# Reading the interface of a minibinder for a DUF2441 protein

The starting design was a 63-residue minibinder, and the model could not place it with confidence on its target, a DUF2441 domain-containing protein from Bacillota. Every structure and binding change described here was computed, not observed in an experiment.

Target sequence: MNQLNYIKEEATVYHVVTERPMYEGQSIVFDDEHHNSVYHRVMTCKRILAGENVTGDLADFIRTDLDKWSKVTYRELSLEKVRKEEFPQYPSRMACLYTSQTLNEAKQWAKFFEEIGRNVFSIVKLKVNGSIFSGDACNCFDGVSEESVNDLKSRNYWRIARLYDNPVIETLVNGEILVDKIIEEYR

Starting binder sequence: MFFDDDDLDVSKESFEEAFRKQYKKAKKDDKKQVFSFFKLAANFYGLSEEFKKLSKSVKKEFD

This is the structural model for those sequences.
């Protein structure tokens, strides 16, 4: 049986804040009308690949490595298509927050971001009233232009297929997200 | 709501340097966790094929 990692109740997760400071009591929403940065990169890249003359800082950035961003775009479009058709109870990867189930995992991300030169503001504990999906990131893939190849791999992602001995868990959350507490401050 | 004022992208070079550094430093029992973490990051940033090649060579060097 494919286990559903679905919660309609309040849950607690951890998040590494890298963009802007968050504050205790802050409310964040992700749903069909509130998208994340993955969505915006994917949709911008999709328009570029369709031959549109897209301008702006994000489009310029994508063009510096279009091969890489096209692989991400093909993957994420397929994942969302398959999710809508077969796993609609799960959060969209393009309308979710990427989180960690444990503080130790969040600290690993913070260390990673610092080592690659990214600005880390804090680690926060979140209260989530929405859907939660914990999947195996090893089942993610570099997308190709052939949609049927991507869709097969997308089904494996959402099924949490046991394709690898050492799964790497990633946790997606959507809905109403409350910043409950700042656990650690870096800036 | 966006969470990204800055570009969240990771250059291939920065990613590879970070992985090599952390994998080399990790105690033998911790190397699996370093690998698992960087696999997740590679998938997120569209570096999965690059990571497959990198991890094979790094494991061969440091295992």
């Amino acid at each position: 049986m494919n286990q559903l990692n679905y919660i309609k109740e309040e849950a607690t997760v951890y998040h590494v804040v890298t963009e802007r400071p968050m504050y205790e009591g802050q409310s964040i929403v992700f749903d069909d009308e509130h998208h994340n940065s993955v969505y915006h990169r994917v949709m911008t890249c999709k328009r570029i690949l369709a031959g549109e003359n897209v301008t702006g800082d994000l489009a310029d950035f994508i063009r510096t490595d279009l091969d890489k961003w096209s692989k991400v775009t093909y993957r994420e479009l397929s994942l969302e298509k398959v999710r809508k058709e077969e796993f609609p109870q799960y959060p969209s990867r393009m309308a979710c927050l990427y989180t960690s189930q444990t503080l130790n995992e969040a600290k690993q991300w913070a260390k990673f971001f610092e080592e690659i030169g990214r600005n880390v503001f804090s680690i926060v504990k979140l209260k989530v009233n929405g859907s939660i999906f914990s999947g195996d990131a090893c089942n993610c893939f570099d997308g190709v232009s052939e949609e049927s190849v991507n869709d097969l791999k997308s089904r494996n992602y959402w099924r949490i297929a046991r394709l690898y001995d050492n799964p790497v868990i990633e946790t997606l959350v959507n809905g109403e997200i409350l910043v409950d507490k700042i656990i650690e401050e870096y800036r | 709501m966006f969470f990204d004022d800055d570009d969240l992208d990771v250059s291939k070079e920065s990613f590879e340097e970070a992985f090599r550094k952390q994998y080399k430093k990790a105690k033998k029992d911790d190397k699996k966790q370093v690998f698992s973490f960087f696999k997740l990051a590679a998938n997120f940033y569209g570096l999965s094929e690059e990571f497959k090649k990198l991890s094979k060579s790094v494991k061969k060097e440091f295992d």

## 1. Asp7Phe

Binder Asp7 lay in the N-terminal loop, with no contacts that could be reliably assigned. With Asp7Phe, the binder ended up with better predicted binding, and the change was kept. The new ring rested against target Asp57 and Leu58. A hydrophobic group probably suited the leucine, and removing a negative charge may have eased the approach to the aspartate.

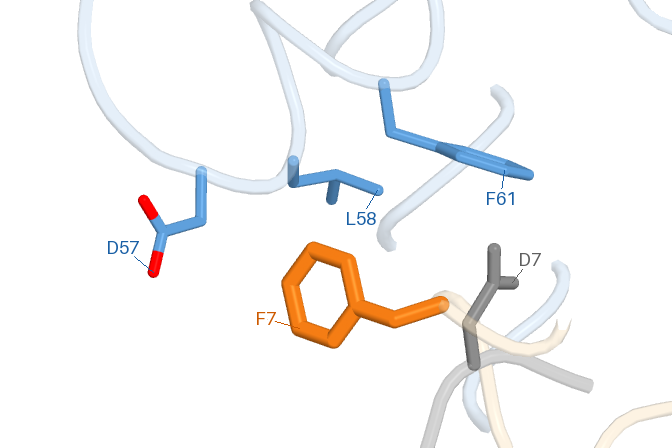
Asp7Phe, with the old side chain gray, the new one orange, and target Asp57, Leu58 and Phe61 blue. Each close-up shows one of several predicted models, with close polar atoms joined by dashes; the text goes by what most predictions agree on, which may be fewer bonds.

## 2. Lys39Arg/Leu40Ala

In the binder's second helix, Lys39 touched target Cys138, while Leu40 lay against target Trp109, Ala137, Val168 and Glu170. According to the structural model, the pair greatly increased binding, and both changes were carried forward.

Arg39 reached target Tyr164 as well as Cys138, and Ala40 fitted against target Ala137, Cys138 and Val168. The binder shifted, trading several loop contacts and gaining a hydrogen bond from its Ser36 to the backbone of target Asn166. The smaller alanine may have let the helix settle while arginine offered the tyrosine a broad surface, but neither change was tested alone.

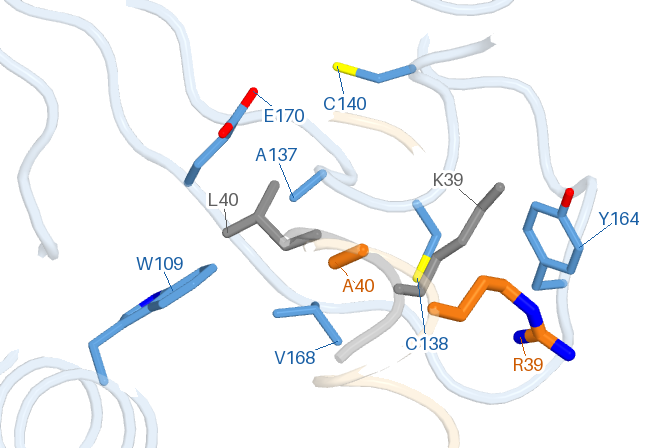
Lys39Arg/Leu40Ala with target Trp109, Ala137, Cys138, Tyr164 and Val168.

## 3. Phe2Met

Near the binder's N-terminus, Phe2 leaned on target His34. The variant's affinity was estimated to be close to that of the best design so far, and it was set aside. Methionine lay elsewhere, against target Tyr98, Thr99, Ser100, Trp109 and Phe113, suggesting a mobile chain end with little preference between sites.

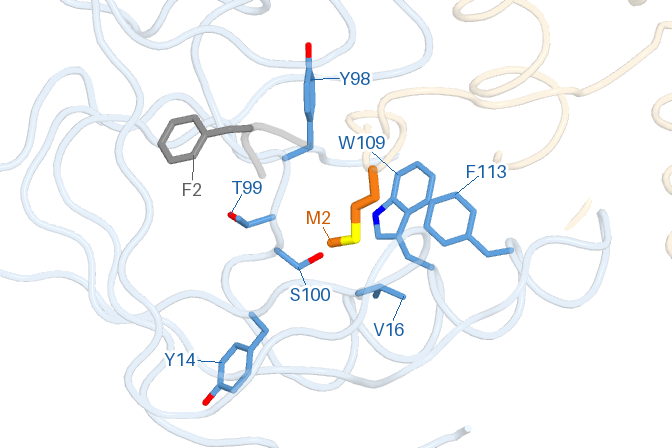
Phe2Met, with the old binder overlaid on the new pose, near target Tyr98, Trp109 and Phe113.

## 4. Gln22Ser/Asn43Arg

Binder Gln22, in the first helix, touched target Glu115. In the second helix, Asn43 hydrogen-bonded to the backbone of target Cys138 and Cys140, and through its own backbone to target Arg75. With both changes made, the binder was predicted to bind about equally well, and neither was kept.

Ser22 only grazed the glutamate. Arg43 preserved asparagine's hydrogen bonds and also bonded to target Tyr164. Arginine apparently could fill the same polar role, although opposing effects of the two changes could have cancelled.

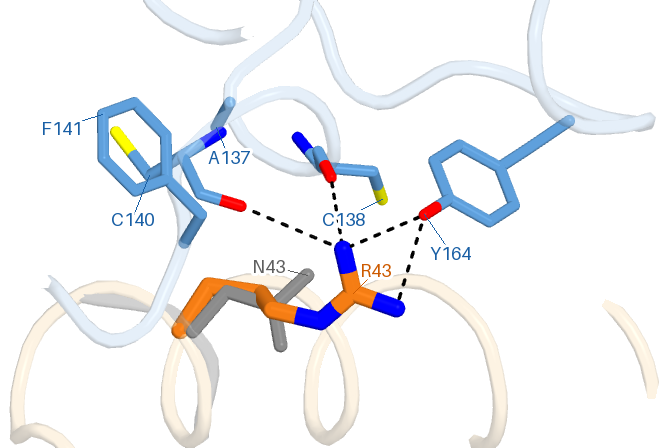
Asn43Arg with target Cys138, Cys140 and Tyr164.

## 5. Asp4Glu/Leu47Phe

Asp4 in the binder's loop hydrogen-bonded with target Ser37. Leu47, in the third helix, touched target Lys68 and bonded through its backbone to target Asp142. With both changes applied, modelled binding persisted largely unchanged, so the pair was dropped. Glu4 lost the serine bonds, while Phe47 kept leucine's contacts. Those loop bonds probably contributed little.

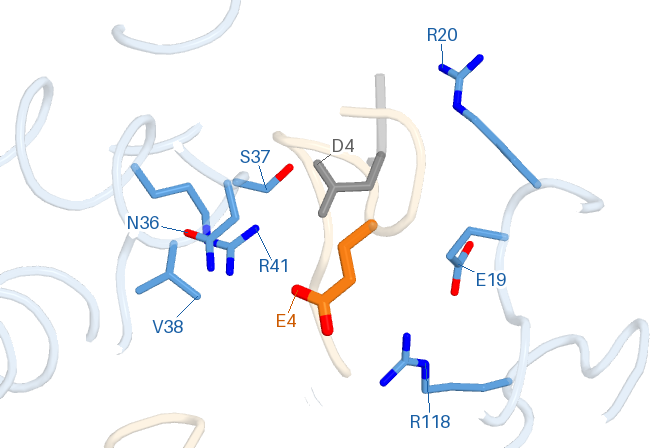
Asp4Glu with target Ser37, Val38, Arg41 and Arg118.

## 6. Asn43Phe

Binder Asn43 still linked the second helix to the backbone of target Cys138 and Cys140. Carrying Asn43Phe, the binder was expected to bind far less strongly, and asparagine stayed.

The ring packed against target Cys140 and Phe141, and the backbone bond to target Arg75 survived, but the side-chain hydrogen bonds vanished. Asparagine and arginine can both donate such bonds, whereas phenylalanine cannot. It likely covered polar backbone groups without giving them a partner.

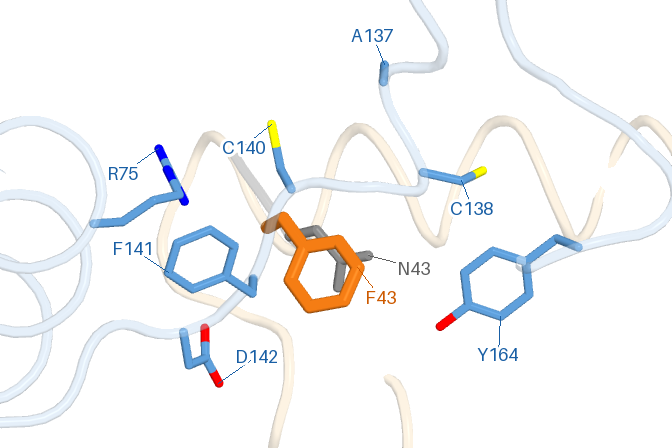
Asn43Phe with target Arg75, Cys138, Cys140 and Phe141.

## 7. Ser48Lys

In the binder's third helix, Ser48 hydrogen-bonded to target Asp142 through both side chain and backbone. With Ser48Lys, predicted binding ended up about as before, and serine was retained. Only the backbone bond remained, and lysine formed no salt bridge. Neighbouring opposite charges do not necessarily pair.

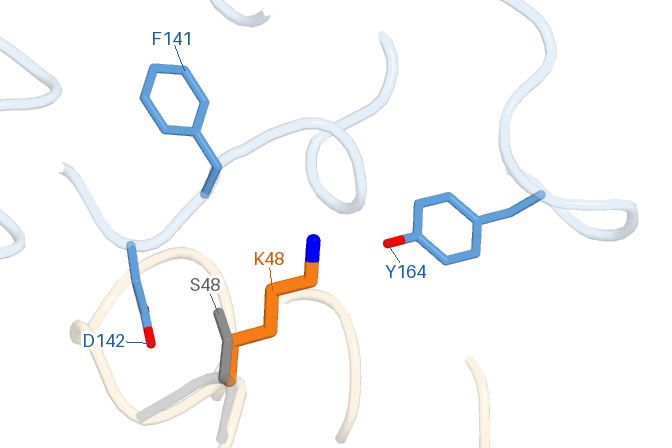
Ser48Lys with target Phe141, Asp142 and Tyr164.

## 8. Tyr45Phe

Tyr45, in the binder's second helix, only brushed target Lys68, Val72, Arg75 and Arg118. According to the model, Tyr45Phe increased binding, and this variant became the best design so far.

Phe45 packed against target Phe112, as did binder Phe15. Binder Val10 and Ser14 met target Ile116, although some contacts elsewhere were lost. Without a hydroxyl needing water or a polar partner, the ring could probably join this hydrophobic patch more easily.

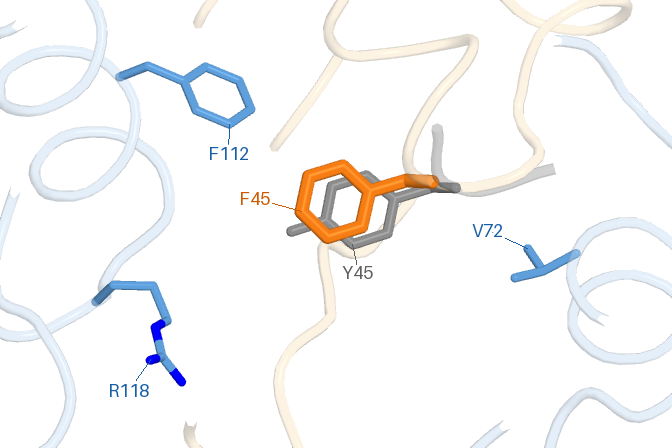
Tyr45Phe with target Val72, Phe112 and Arg118.

## 9. Lys21Ser

Binder Lys21, in the first helix, made glancing contact with target Glu115. The variant's estimated affinity was near that of the best design so far, and it was not adopted. Serine had no consistent target contact, suggesting that this position was peripheral.

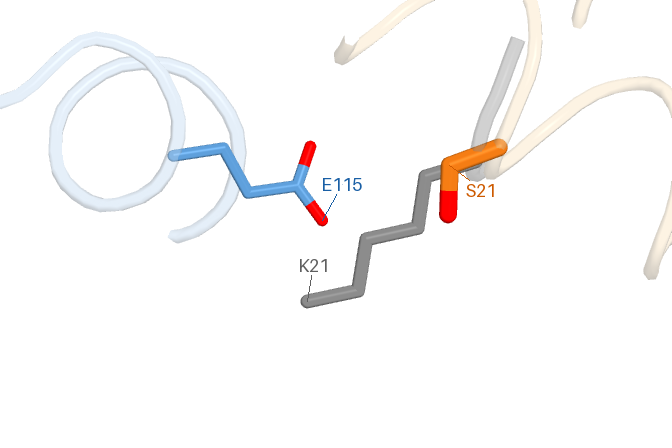
Lys21Ser with target Glu115.

## 10. Phe3Trp

Phe3 in the binder's loop nestled against target Phe30, His35 and His40. With tryptophan there, the binder was predicted to bind about equally well, so phenylalanine stayed. The larger ring found no lasting partner. The contacts did not explain why losing that packing cost so little.

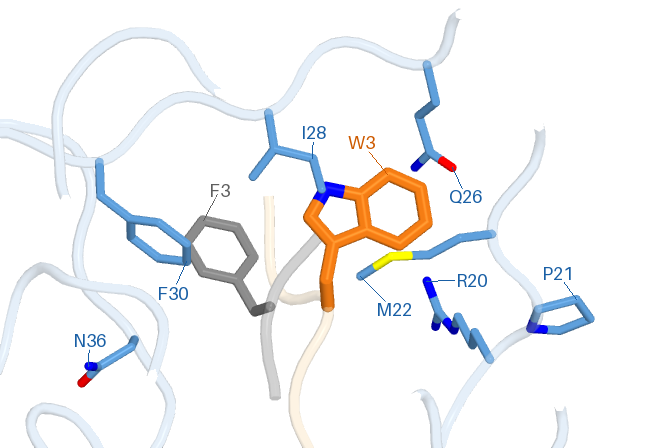
Phe3Trp with target Gln26, Ile28 and Phe30.

## 11. Val10Leu

Further along the binder's loop, Val10 touched target Ile116. When Val10Leu was applied, computed binding held roughly steady, and the change was left behind. Leu10 instead bonded through its backbone to target Lys68, while binder Phe38 took up contact with target Ile116. Gains and losses across the interface seemed to balance.

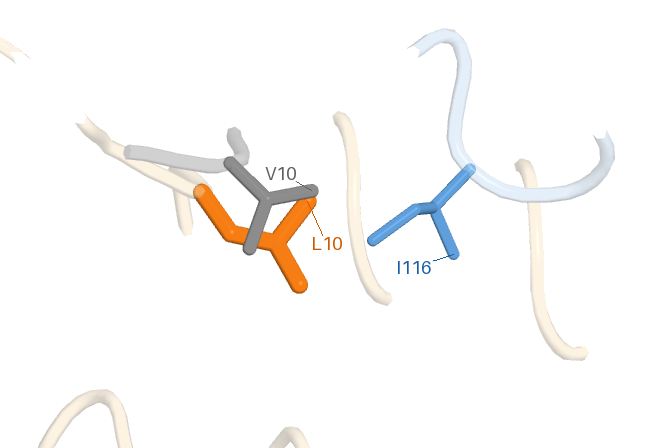
Val10Leu with target Ile116.

## 12. Ser36Asn

Binder Ser36, in the second helix, hydrogen-bonded to the backbone of target Asn166. With Ser36Asn, the binder was expected to bind about as strongly, and serine remained. Asparagine preserved the bond and touched target Cys138, so another compact polar side chain appeared to do the same job.

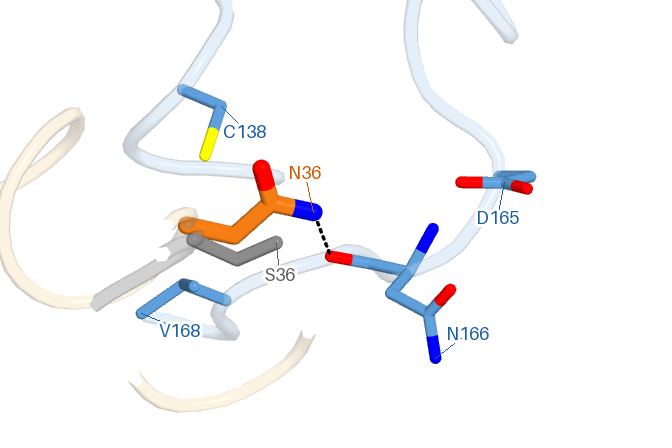
Ser36Asn with target Cys138, Asn166 and Val168.

## 13. Glu49Asp

Glu49, in the binder's third helix, scarcely reached target Asp142. As for Glu49Asp, modelled binding ended up much the same, and it was not kept. Asp49 gained a salt bridge to target Lys71 and a backbone bond to target Asp142, but brought its negative charge close to that aspartate. Attraction and repulsion may have offset each other.

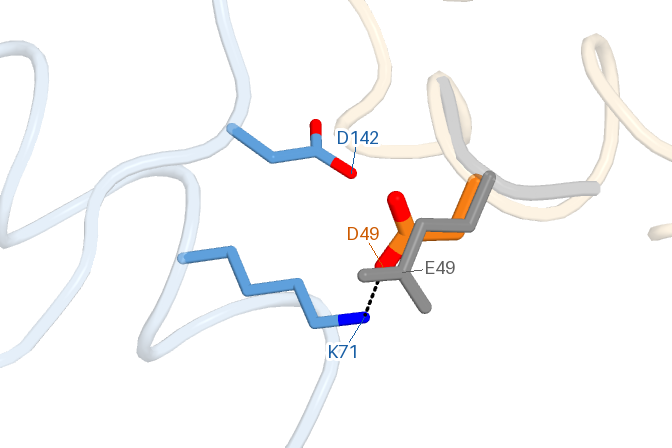
Glu49Asp with target Lys71 and Asp142.

## 14. Ser36Arg

Binder Ser36 sat against target Asn166, bonded to its backbone. The model indicated that Ser36Arg sharply decreased binding, and it was discarded.

Arginine kept the hydrogen bond and touched target Val168, but binder Val10 and Ser14 left target Ile116, and binder Phe15 left target Phe112. Since serine and asparagine were both accommodated, arginine's length or charge probably disturbed the fit, though the contacts alone did not account for so large a drop.

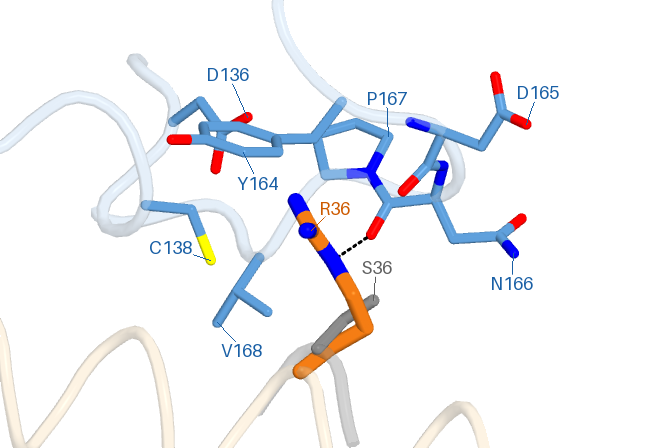
Ser36Arg with target Cys138, Tyr164, Asn166 and Val168.

## 15. Leu8Gly/Phe37Val

Leu8 in the binder's loop rested on target Arg118, and Phe37 in the second helix spanned target Gln108, Trp109 and Phe112. The variant's affinity was estimated to be lower than that of the best design so far, and neither change was kept.

Gly8 hardly met the arginine, Val37 no longer reached the glutamine, and the binder shifted. Reduced packing or a floppier loop could have been responsible, but the two changes could not be separated.

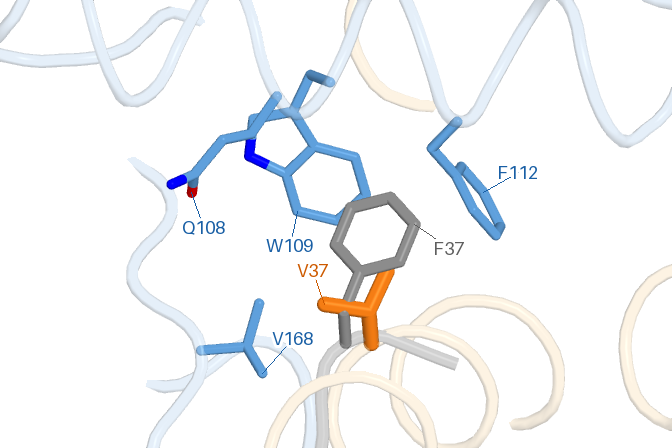
Phe37Val with target Gln108, Trp109 and Phe112.

## 16. Phe2Pro

In the best design so far, binder Phe2 lay against target Gln26. With proline in its place, the binder was predicted to bind about equally well, and phenylalanine stayed. Proline only skimmed target His15 and Thr18. Like methionine earlier, it suggested that this position contributed little.

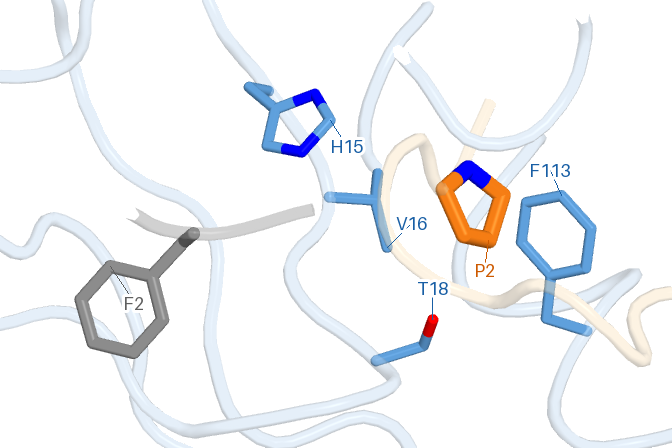
Phe2Pro, with the old binder overlaid on the new pose, near target His15 and Thr18.

## 17. Glu49Gly

Binder Glu49 had only marginal contact with target Asp142. When Glu49Gly was applied, predicted binding remained essentially unchanged, and the change was not adopted. Glycine bonded to that aspartate through its backbone, as Asp49 had. The side chain here seemed dispensable.

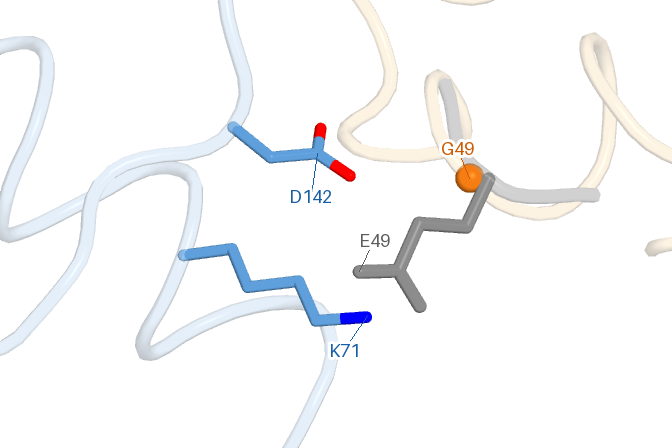
Glu49Gly with target Lys71 and Asp142.

## The final design and what the target wants

The best design overall was variant 8, carrying Asp7Phe/Lys39Arg/Leu40Ala/Tyr45Phe. It was predicted to bind far better than the start, with a confidently modelled interface.

Final binder sequence: MFFDDDFLDVSKESFEEAFRKQYKKAKKDDKKQVFSFFRAAANFFGLSEEFKKLSKSVKKEFD

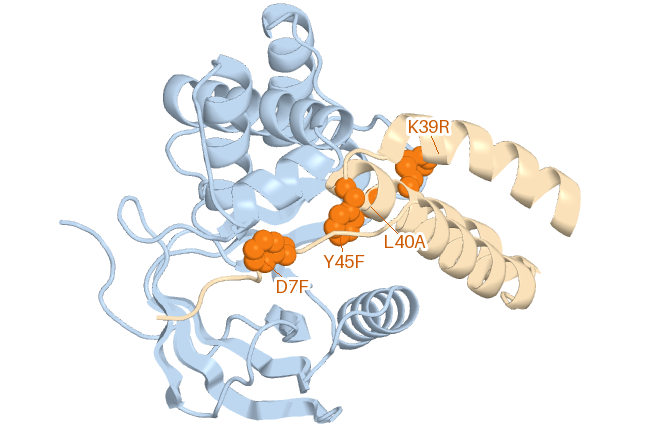
The final complex, with the target pale blue, the binder pale orange, and side chains that differ from the start as orange spheres.

The predictions favored an interface built around the binder's second helix. Its hydrophobic contacts included Phe45 on target Phe112 and Phe37 on target Trp109 and Phe112. A small Ala40 near target Ala137 and Val168, together with Arg39 on target Tyr164, gave the largest predicted gain. Facing the target's backbone, binder position 43 favored a hydrogen-bond donor and position 36 a compact polar residue. In the binder's loop, position 7 favored phenylalanine over aspartate beside target Asp57, Leu58 and Phe61.

The changes tried at binder positions 2, 3, 10, 21, 48 and 49 made little predicted difference. What the predictions argued against was a nonpolar ring at 43, a long charged side chain at 36, and trimming Leu8 and Phe37 together.